A lone phenylalanine sits among threonines, glutamines and other mostly polar residues at this site on a bacterial polymer-forming cytoskeletal protein. The binder is an antibody Fv.

Target sequence: MRTVLLLGSIAWMALPLPAQVLTNNGAMLFLNTGATMVVNGDVQQQASGTLQLQPSTTLQVSGNVTITSGQLQLNGDAFMQVTGNMTVGPTATVDRAANGTLEVHGTFNNQGTVTNHGTVEVGPP

Starting Fv: VH: EVQLVESGGGLVQPGGSLRLSCAASGFTYDDYTDHWVRQAPGKGLEWVASIYSGDGDTYYADSVKGRFTISADTSKNTAYLQMNSLRAEDTAVYYCARVDYYKYDVKYYWGQGTLVTVSS VL: DIQMTQSPSSLSASVGDRVTITCRASQSIPNFLAWYQQKPGKAPKLLIYSASRLQSGVPSRFSGSRSGTDFTLTISSLQPEDFATYYCQQHLNQPWTFGQGTKVEIK

A model of the two together, with the target as the first chain:
């Protein structure tokens, strides 16, 4: 497969893949109600982008989450899990609904604004 | 005070039809899912069908696909379950439930149920 | 479909006892699990949602917890009005699936 060769010929194997990076560079990124997203790697949000998890959505990140600027919104009962570390930059905001869940299994370093209406769990479950 | 009230249950012969209604009162929010859940006598709970207010998407349990149709009339704040080709195994108390998707909360509501009996 | 395996199917306990009911999901459902109480002839009553959040008006003796795909409902001090059947339910996706129920009988 030519595309597999361009990607290193291992895309279909059961071996660990290189860590992915999802970068939101200034866009409005929505997870619509009921959606599930899994990032097998890191998430970076920068350039004042917005990541908005609508009610009953799930975002699972196996790596680190860095919100340099812009907004992260967990609406309704949205669930977000970060296996690695989470960093919130000085101009970034995180707005979490009362029923929203943000689990950070590593270190949560907040230098910005976090409006917390619900439960934040830090460390392993 | 919010309330869900089911109606339309009764006795029907196999192969017959019934239409259940779930009248919602006191609800002011427009982002929700309505569900039908049934419970056969002496048995556990079984989800039947759902309709999402946002796009009108419908979902059905395999046991009722092709026979049951869920719908809604937003002007009456009412969900319906049209049940066709009824079978004895459809005998149950039918509950409606609503999940409201508020920005800061998600809330669950249940009606008190309506009995459907399918027998000769 | 996500299977919910609930245990035990029944139990007997005395007033004041600590009661624990467990539910296992066949696959990951994060915290999208609810617990219901149902008394004979009545509709199910929501006790716990999002695995551990107590519904308004529910006594604080009820609590829920999650460890991976294992979920627990605990009644810290059983009361006479807690005689009922309890169901877990996943609400991550369609179809909604329920555990088979746990009947709690007061000795």
């Amino acid at each position: 497969m030519r595309t597999v060769l361009l990607l290193g010929s291992i895309a279909w194997m059961a071996l660990p893949l290189p860590a992915q990076v999802l970068t939101n560079n200034g866009a409005m990124l929505f997870l619509n109600t009921g959606a599930t997203m899994v990032v097998n790697g890191d998430v970076q949000q920068q350039a004042s982008g917005t990541l908005q998890l609508q009610p009953s959505t799930t975002l699972q990140v196996s790596g680190n989450v860095t919100i340099t600027s812009g907004q992260l919104q967990l609406n309704g009962d949205a669930f977000m899990q970060v296996t690695g570390n989470m960093t919130v930059g000085p101009t970034a905001t995180v707005d979490r609904a009362a029923n929203g869940t943000l689990e950070v299994h590593g270190t949560f370093n907040n230098q910005g604004t976090v409006t917390n209406h619900g439960t934040v769990e830090v460390g392993p479950p | 005070e919010v309330q869900l009230v089911e109606s339309g249950g009764g006795l029907v012969q196999p192969g017959g039809s019934l239409r259940l209604s779930c009248a919602a009162s006191g609800f002011t929010y427009d982002d929700y899912t309505d569900h039908w859940v049934r419970q056969a006598p002496g048995k556990g709970l079984e989800w039947v069908a759902s309709i999402y207010s946002g796009d009108g998407d419908t979902y059905y349990a395999d046991s009722v696909k092709g026979r049951f149709t869920i719908s809604a009339d937003t002007s009456k704040n009412t969900a319906y379950l049209q049940m066709n080709s009824l079978r004895a195994e459809d005998t149950a108390v039918y509950y409606c439930a609503r999940v409201d998707y508020y920005k800061y909360d998600v809330k669950y509501y249940w009606g008190q149920g309506t009995l459907v009996t399918v027998s000769s | 479909d996500i299977q919910m395996t609930q245990s035990p199917s029944s139990l007997s306990a005395s007033v004041g006892d600590r009661v624990t009911i467990t539910c296992r999901a066949s696959q990951s459902i994060p915290n999208f699990l609810a617990w219901y109480q149902q008394k004979p002839g009545k509709a199910p009553k929501l006790l716990i949602y999002s695995a551990s959040r107590l519904q308004s008006g529910v006594p604080s003796r009820f609590s829920g917890s999650r460890s991976g795909t294992d979920f627990t409902l605990t009644i810290s001090s059983l009361q006479p009005e807690d005689f009922a059947t309890y169901y877990c339910q996943q609400h991550l996706n369609q179809p909604w699936t329920f555990g088979q129920g746990t009947k709690v009988e007061i000795k």

Every structure and outcome here reflects a computed picture of the interface, and none is a bench measurement. Numbering is sequential along each chain. Binder residues carry VH or VL, and all others belong to the target. The starting Fv, which has no reliable pose, is the current lead until a candidate outranks it.

The first candidate is VL Pro30→Gly/Tyr49→Ile, in CDR-L1 and the framework, where no contacts can yet be assigned. Predicted binding is diminished. The pose stays uncertain, leaving no structural explanation.

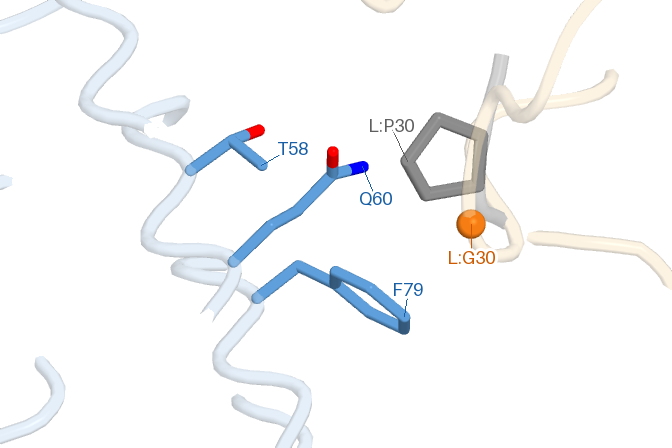
VL Pro30→Gly near target Thr58, Gln60 and Phe79, with the old side chain gray, the new one orange and target residues blue. Here and below, any dashes link polar atoms that lie close in one sampled model; the discussion ignores those that don't recur across predictions.

VL Gln94→Phe replaces a polar CDR-L3 residue that has no established partner. The computed result is weaker binding. The added ring brings no settled pose.

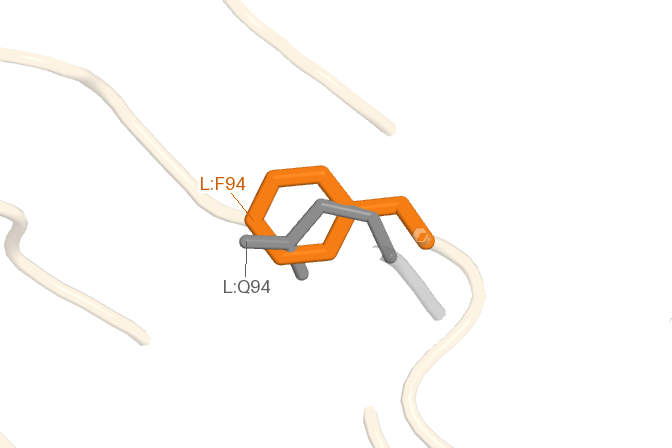
VL Gln94→Phe, with no target residue close enough to be drawn.

VL Asn31→Leu trades an amide in CDR-L1, also without known contacts, for a hydrocarbon side chain. Predicted affinity is lost, and the Fv's placement remains unresolved.

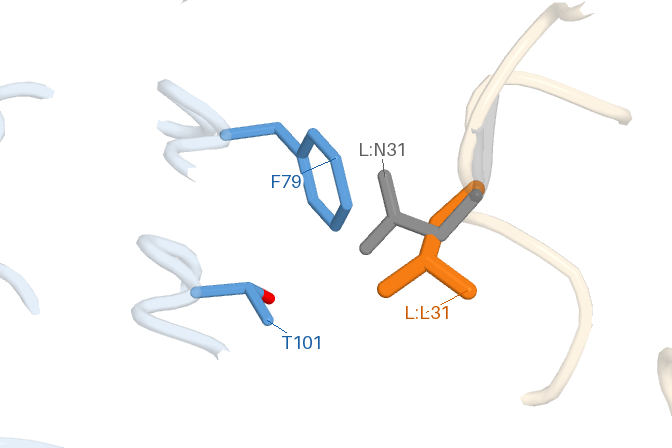
VL Asn31→Leu beside target Phe79 and Thr101.

VH Tyr104→Phe removes a hydroxyl from CDR-H3, whose contacts are still undefined. The swap is predicted to be detrimental. No dependable interface emerges to show why.

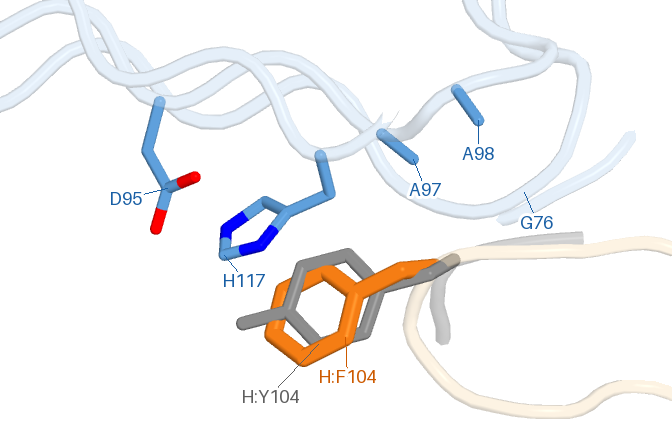
VH Tyr104→Phe with target Gly76, Ala97 and His117 nearby.

VH Tyr101→Phe makes the same change at another unplaced CDR-H3 tyrosine. Modelled binding is diminished, again in a comparison between uncertain poses.

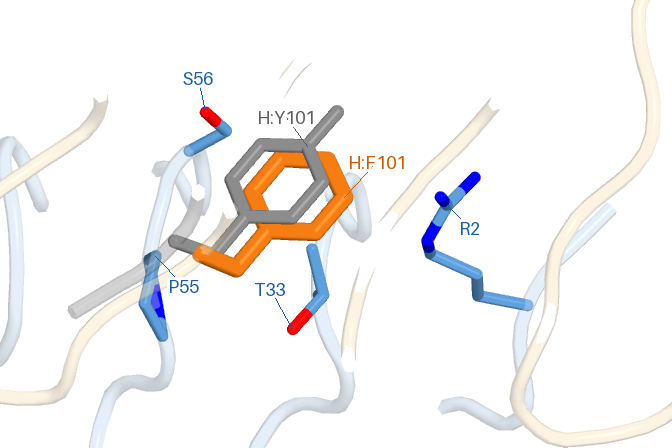
VH Tyr101→Phe near target Thr33, Pro55 and Ser56.

VL Phe32→Arg puts a positive charge in place of a CDR-L1 ring with no assignable contacts. Computed binding is tighter, and this becomes the current lead. A defined pose appears: VL Arg32 rests on Ser56, hydrogen-bonds to Thr58 and the backbones of Thr57 and Asp77, and forms a salt bridge with Asp77. Its guanidinium probably anchors the Fv by donating to oxygens that a phenyl ring cannot satisfy.

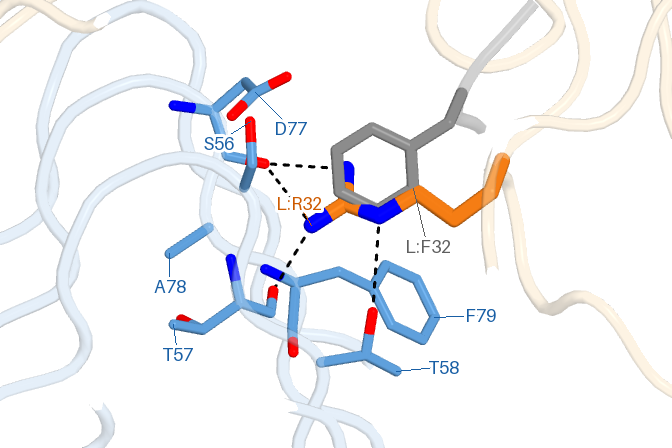
VL Phe32→Arg among target Ser56, Thr57, Thr58 and Asp77.

Next comes VH Tyr104→Asp with VL His91→Arg. The tyrosine lies against Ala97 and His117, while the CDR-L3 histidine has no lasting target contact. Predicted affinity is gained, and both swaps are carried forward. VH Asp104 gives up the packing and hydrogen-bonds through its backbone to Asn99, while VL Arg91 makes no stable contact. In CDR-L2, VL Arg53 shifts its hydrogen bonding from the Asn99 side chain to Thr101 and the backbones of Asn99 and Gly100. That rearrangement may explain the gain, but neither swap can be credited alone.

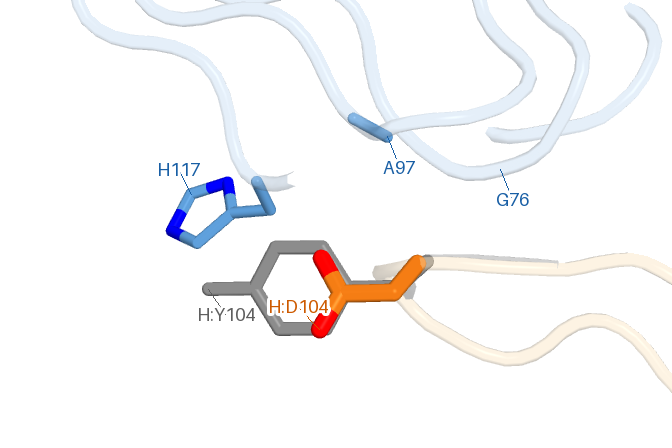
VH Tyr104→Asp near target Gly76, Ala97 and His117.

VL Ser50→Tyr/Arg53→Ser alters CDR-L2, where the serine grazes Asp77 and the arginine holds Asn99, Gly100 and Thr101. The pair is predicted to be strongly detrimental. The pose is no longer reliable. Serine likely cannot reach the arginine's partners, and the tyrosine may also crowd the area around Asp77.

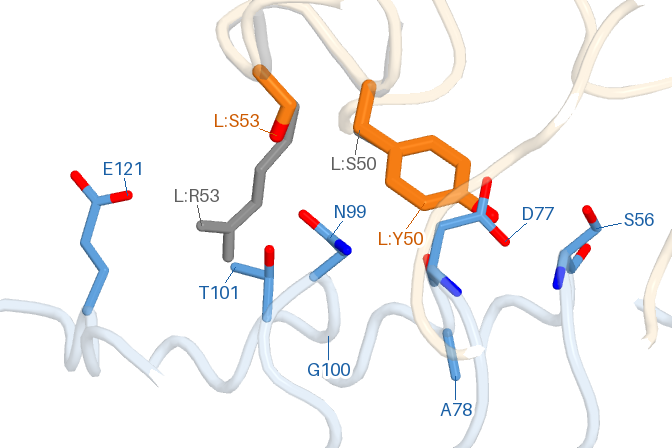
VL Ser50→Tyr/Arg53→Ser laid onto the earlier pose, with target Asp77, Asn99, Gly100 and Thr101.

VL Arg32→Glu reverses the charge of a residue that, in the current lead, hydrogen-bonds to the Thr57 and Asp77 backbones. Predicted binding is greatly diminished. No credible pose remains, plausibly because a carboxylate cannot donate to backbone carbonyls and is repelled by Asp77.

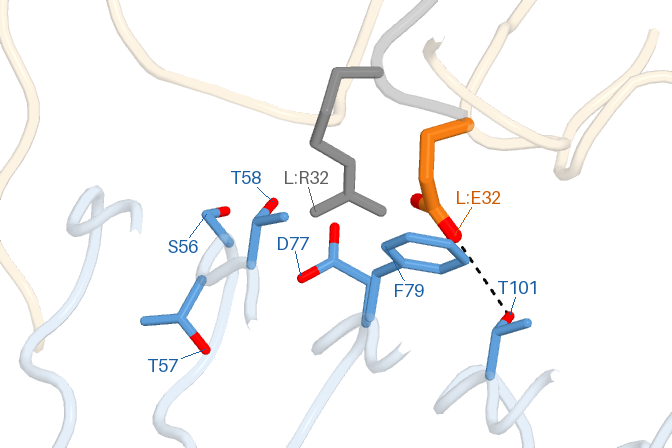
VL Arg32→Glu beside target Thr57, Thr58 and Asp77.

VL Arg32→Ile offers those same backbone partners a branched, nonpolar side chain. Computed binding is far weaker. The pose dissolves here too, which suggests that avoiding repulsion is insufficient and that the arginine's own bonds matter.

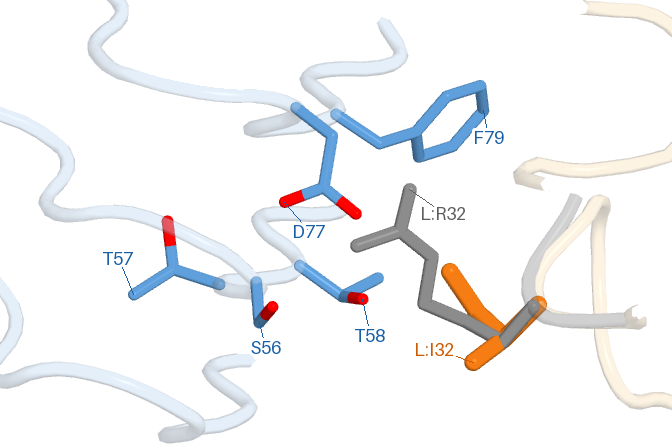
VL Arg32→Ile laid onto the earlier pose, near target Ser56, Thr57 and Asp77.

VL Pro30→Tyr enlarges a residue that sits against Gln60 and Phe79. Predicted affinity is gained, making this the current lead. VL Tyr30 keeps those contacts and extends to Thr58, while VL Arg32 packs against Ser56 again. A broad ring probably covers this strand surface better than proline does.

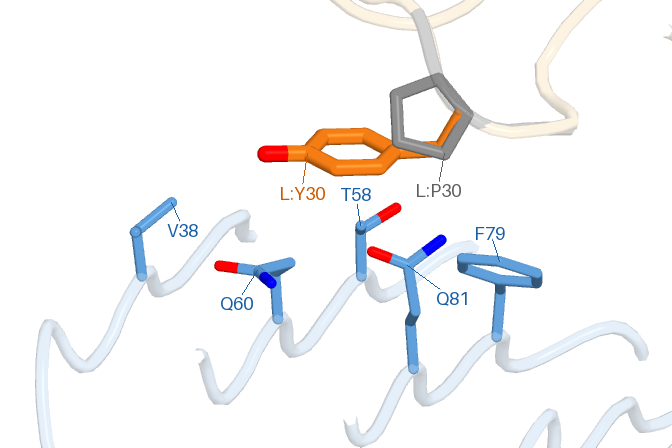
VL Pro30→Tyr over target Thr58, Gln60 and Phe79.

VH Asp104→Phe is paired with VL Tyr30→Ala. The aspartate's backbone bonds to Asn99, and the tyrosine covers Thr58, Gln60 and Phe79. The combination is predicted to be highly detrimental. VH Phe104 keeps the backbone bond and adds packing on Ala97, but VL Ala30 reaches only Phe79. Lost coverage of the strands is a likely cause, though the VH swap may contribute.

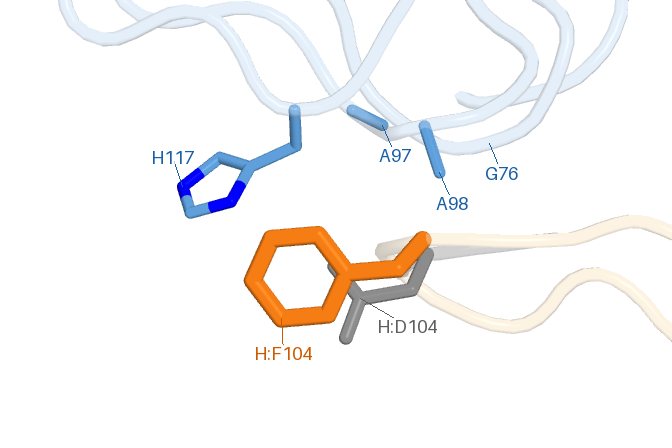
VH Asp104→Phe near target Gly76, Ala97 and His117.

VL Tyr30→Pro/Arg32→Phe restores the starting CDR-L1. In the current lead, the tyrosine spans its strand patch, and the arginine engages Ser56, Thr57 and Thr58 as well as the backbone and charge of Asp77. Modelled binding is sharply diminished. VL Pro30 touches only Phe79, and VL Phe32 lies on Ser56 and Phe79 without polar bonds. VL Asn31 gains a hydrogen bond to Thr101, while VH Asp31 loses its bond to Thr33. Packing alone seems a poor substitute for the arginine's network, though the smaller ring at VL 30 may share the blame.

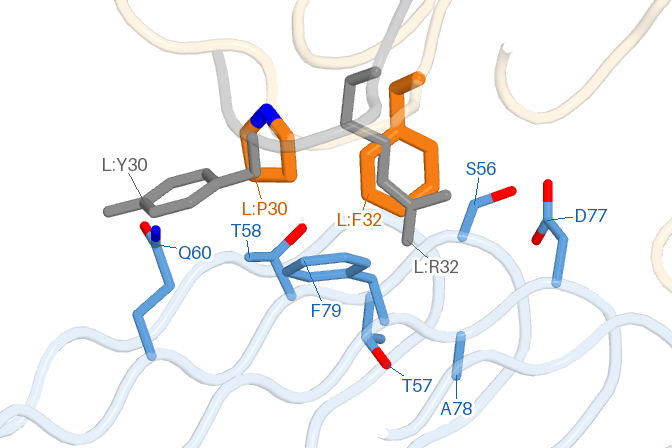
VL Tyr30→Pro/Arg32→Phe with target Ser56, Thr58, Gln60, Asp77 and Phe79.

The next candidate combines VH Tyr52→Asn with VL Tyr30→Phe/Arg91→Tyr. The CDR-H2 tyrosine leans on Thr33, VL Tyr30 covers the strands, and VL Arg91 has no persistent partner. Computed binding is weaker. VL Phe30 keeps the packing and adds Gln81, but VH Asn52 loses Thr33. VL Tyr91 brushes Asp77, and the salt bridge from VL Arg32 disappears. These losses look more likely to matter than the missing hydroxyl at VL 30, although the swaps are not separated.

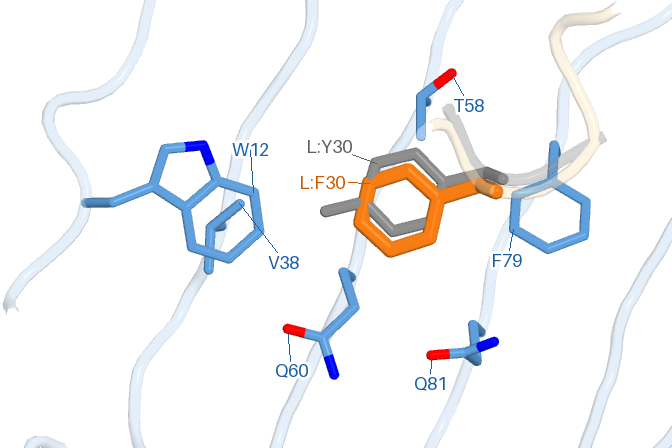
VL Tyr30→Phe over target Thr58, Gln60, Phe79 and Gln81.

VL Tyr30→Thr/Arg32→Leu replaces both the ring on Phe79 and the charge at Asp77. Much of the predicted affinity is lost. The Fv has no trustworthy placement, consistent with threonine covering too little surface and leucine offering no hydrogen bonds.

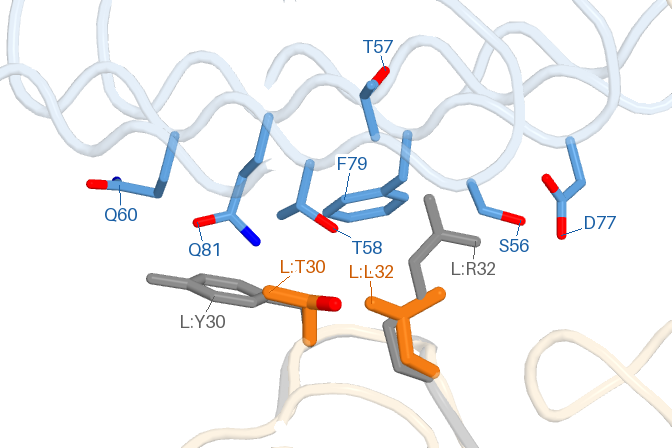
VL Tyr30→Thr/Arg32→Leu laid onto the earlier pose, near target Thr58, Gln60, Asp77 and Phe79.

VH Lys103→His comes with VL Arg32→Gly/Arg53→Lys. The CDR-H3 lysine packs against Asn75 and pairs backbone to backbone with Gly76, while the arginines hold the Asp77 and Asn99 regions. The set is predicted to be severely detrimental. The pose becomes indeterminate. Removing VL Arg32 could be enough to explain this, so little can be concluded about the other swaps.

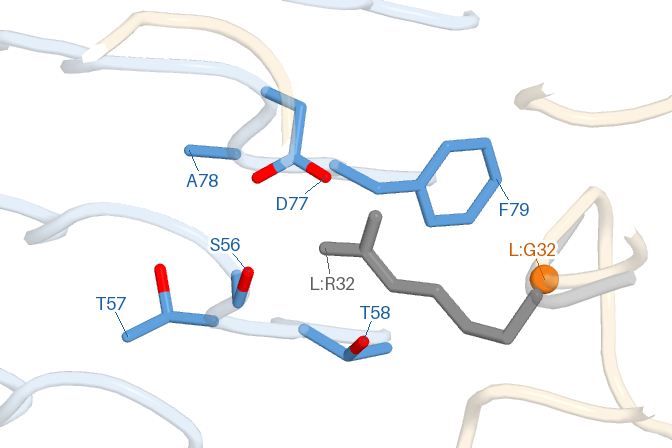
VL Arg32→Gly laid onto the earlier pose, beside target Ser56, Thr57, Thr58 and Asp77.

VH Lys103→Gln is combined with VL Asn31→Leu/Tyr49→Gln. The lysine contacts Asn75 and Gly76, the asparagine lies against Phe79, and the framework tyrosine hydrogen-bonds to Asn99. Predicted binding is enhanced, and all the swaps are kept. VH Gln103 retains the lysine's contacts and adds a hydrogen bond to Asn75. VL Leu31 packs on both Phe79 and Thr101, while VL Gln49 only skims Asp77. VL Arg53 trades its bonds to the Asn99 and Gly100 backbones for one to the Asn99 side chain, and VH Asp104 loses its backbone bond. Amide pairing and wider nonpolar contact may outweigh these losses, but no swap is isolated here. VL Leu31 fared worse alone in the starting Fv, so any benefit probably depends on its surroundings.

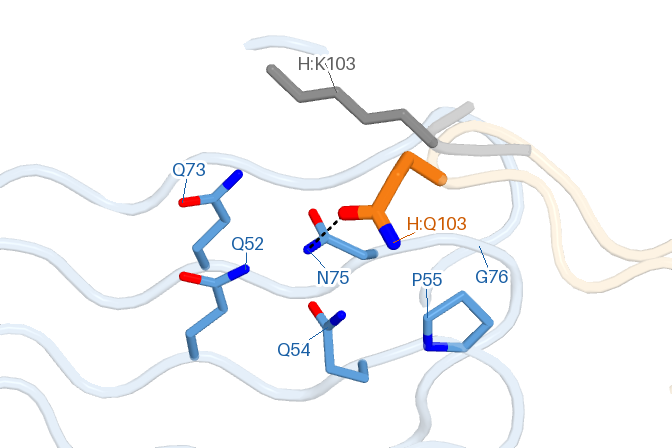
VH Lys103→Gln beside target Gln54, Asn75 and Gly76.

This last candidate is the best overall. It carries VH Lys103→Gln/Tyr104→Asp and VL Pro30→Tyr/Asn31→Leu/Phe32→Arg/Tyr49→Gln/His91→Arg. It is predicted to bind far better than the starting Fv, with moderate confidence in the interface.

Final Fv: VH: EVQLVESGGGLVQPGGSLRLSCAASGFTYDDYTDHWVRQAPGKGLEWVASIYSGDGDTYYADSVKGRFTISADTSKNTAYLQMNSLRAEDTAVYYCARVDYYQDDVKYYWGQGTLVTVSS VL: DIQMTQSPSSLSASVGDRVTITCRASQSIYLRLAWYQQKPGKAPKLLIQSASRLQSGVPSRFSGSRSGTDFTLTISSLQPEDFATYYCQQRLNQPWTFGQGTKVEIK

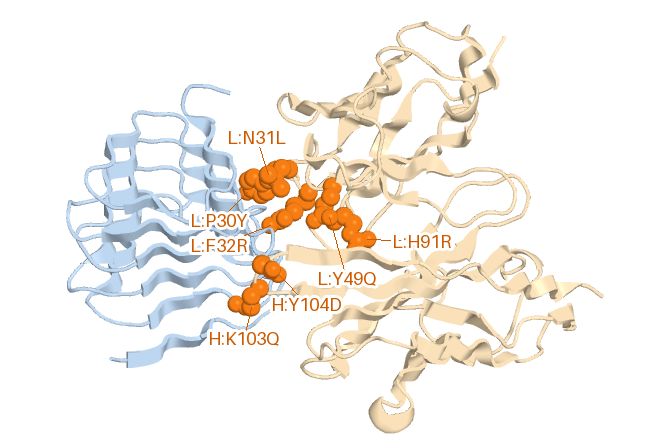
The final complex, with the target pale blue, the binder pale orange and side chains that differ from the start as orange spheres.

Above all, the predictions favor arginine at VL 32, where a long, positive hydrogen-bond donor meets Asp77, Thr58 and the Thr57 backbone. Beside it, they favor an aromatic ring at VL 30 across Thr58, Gln60 and Phe79, with tyrosine the best supported. Leucine at VL 31 against Phe79 and Thr101, glutamine at VH 103 against Asn75, and arginine at VL 53 against Asn99 also suit the modelled site, though their evidence comes from combined swaps.

The rest of the final interface rests on unchanged residues. VH Asp31 hydrogen-bonds to Thr33 and VH Asp105 to Asn99. VH Tyr101 covers Thr33, Pro55 and Ser56, VH Val106 sits against Asp77, and framework VL Arg66 forms a salt bridge with Glu103.

The predictions disfavor acidic or nonpolar side chains at VL 32 most clearly. Candidates that shrink VL Tyr30 to a nonaromatic residue or replace VL Arg53 also fare much worse, always alongside other swaps. The favored binder supplies polar partners to the target's loops and close packing around Phe79.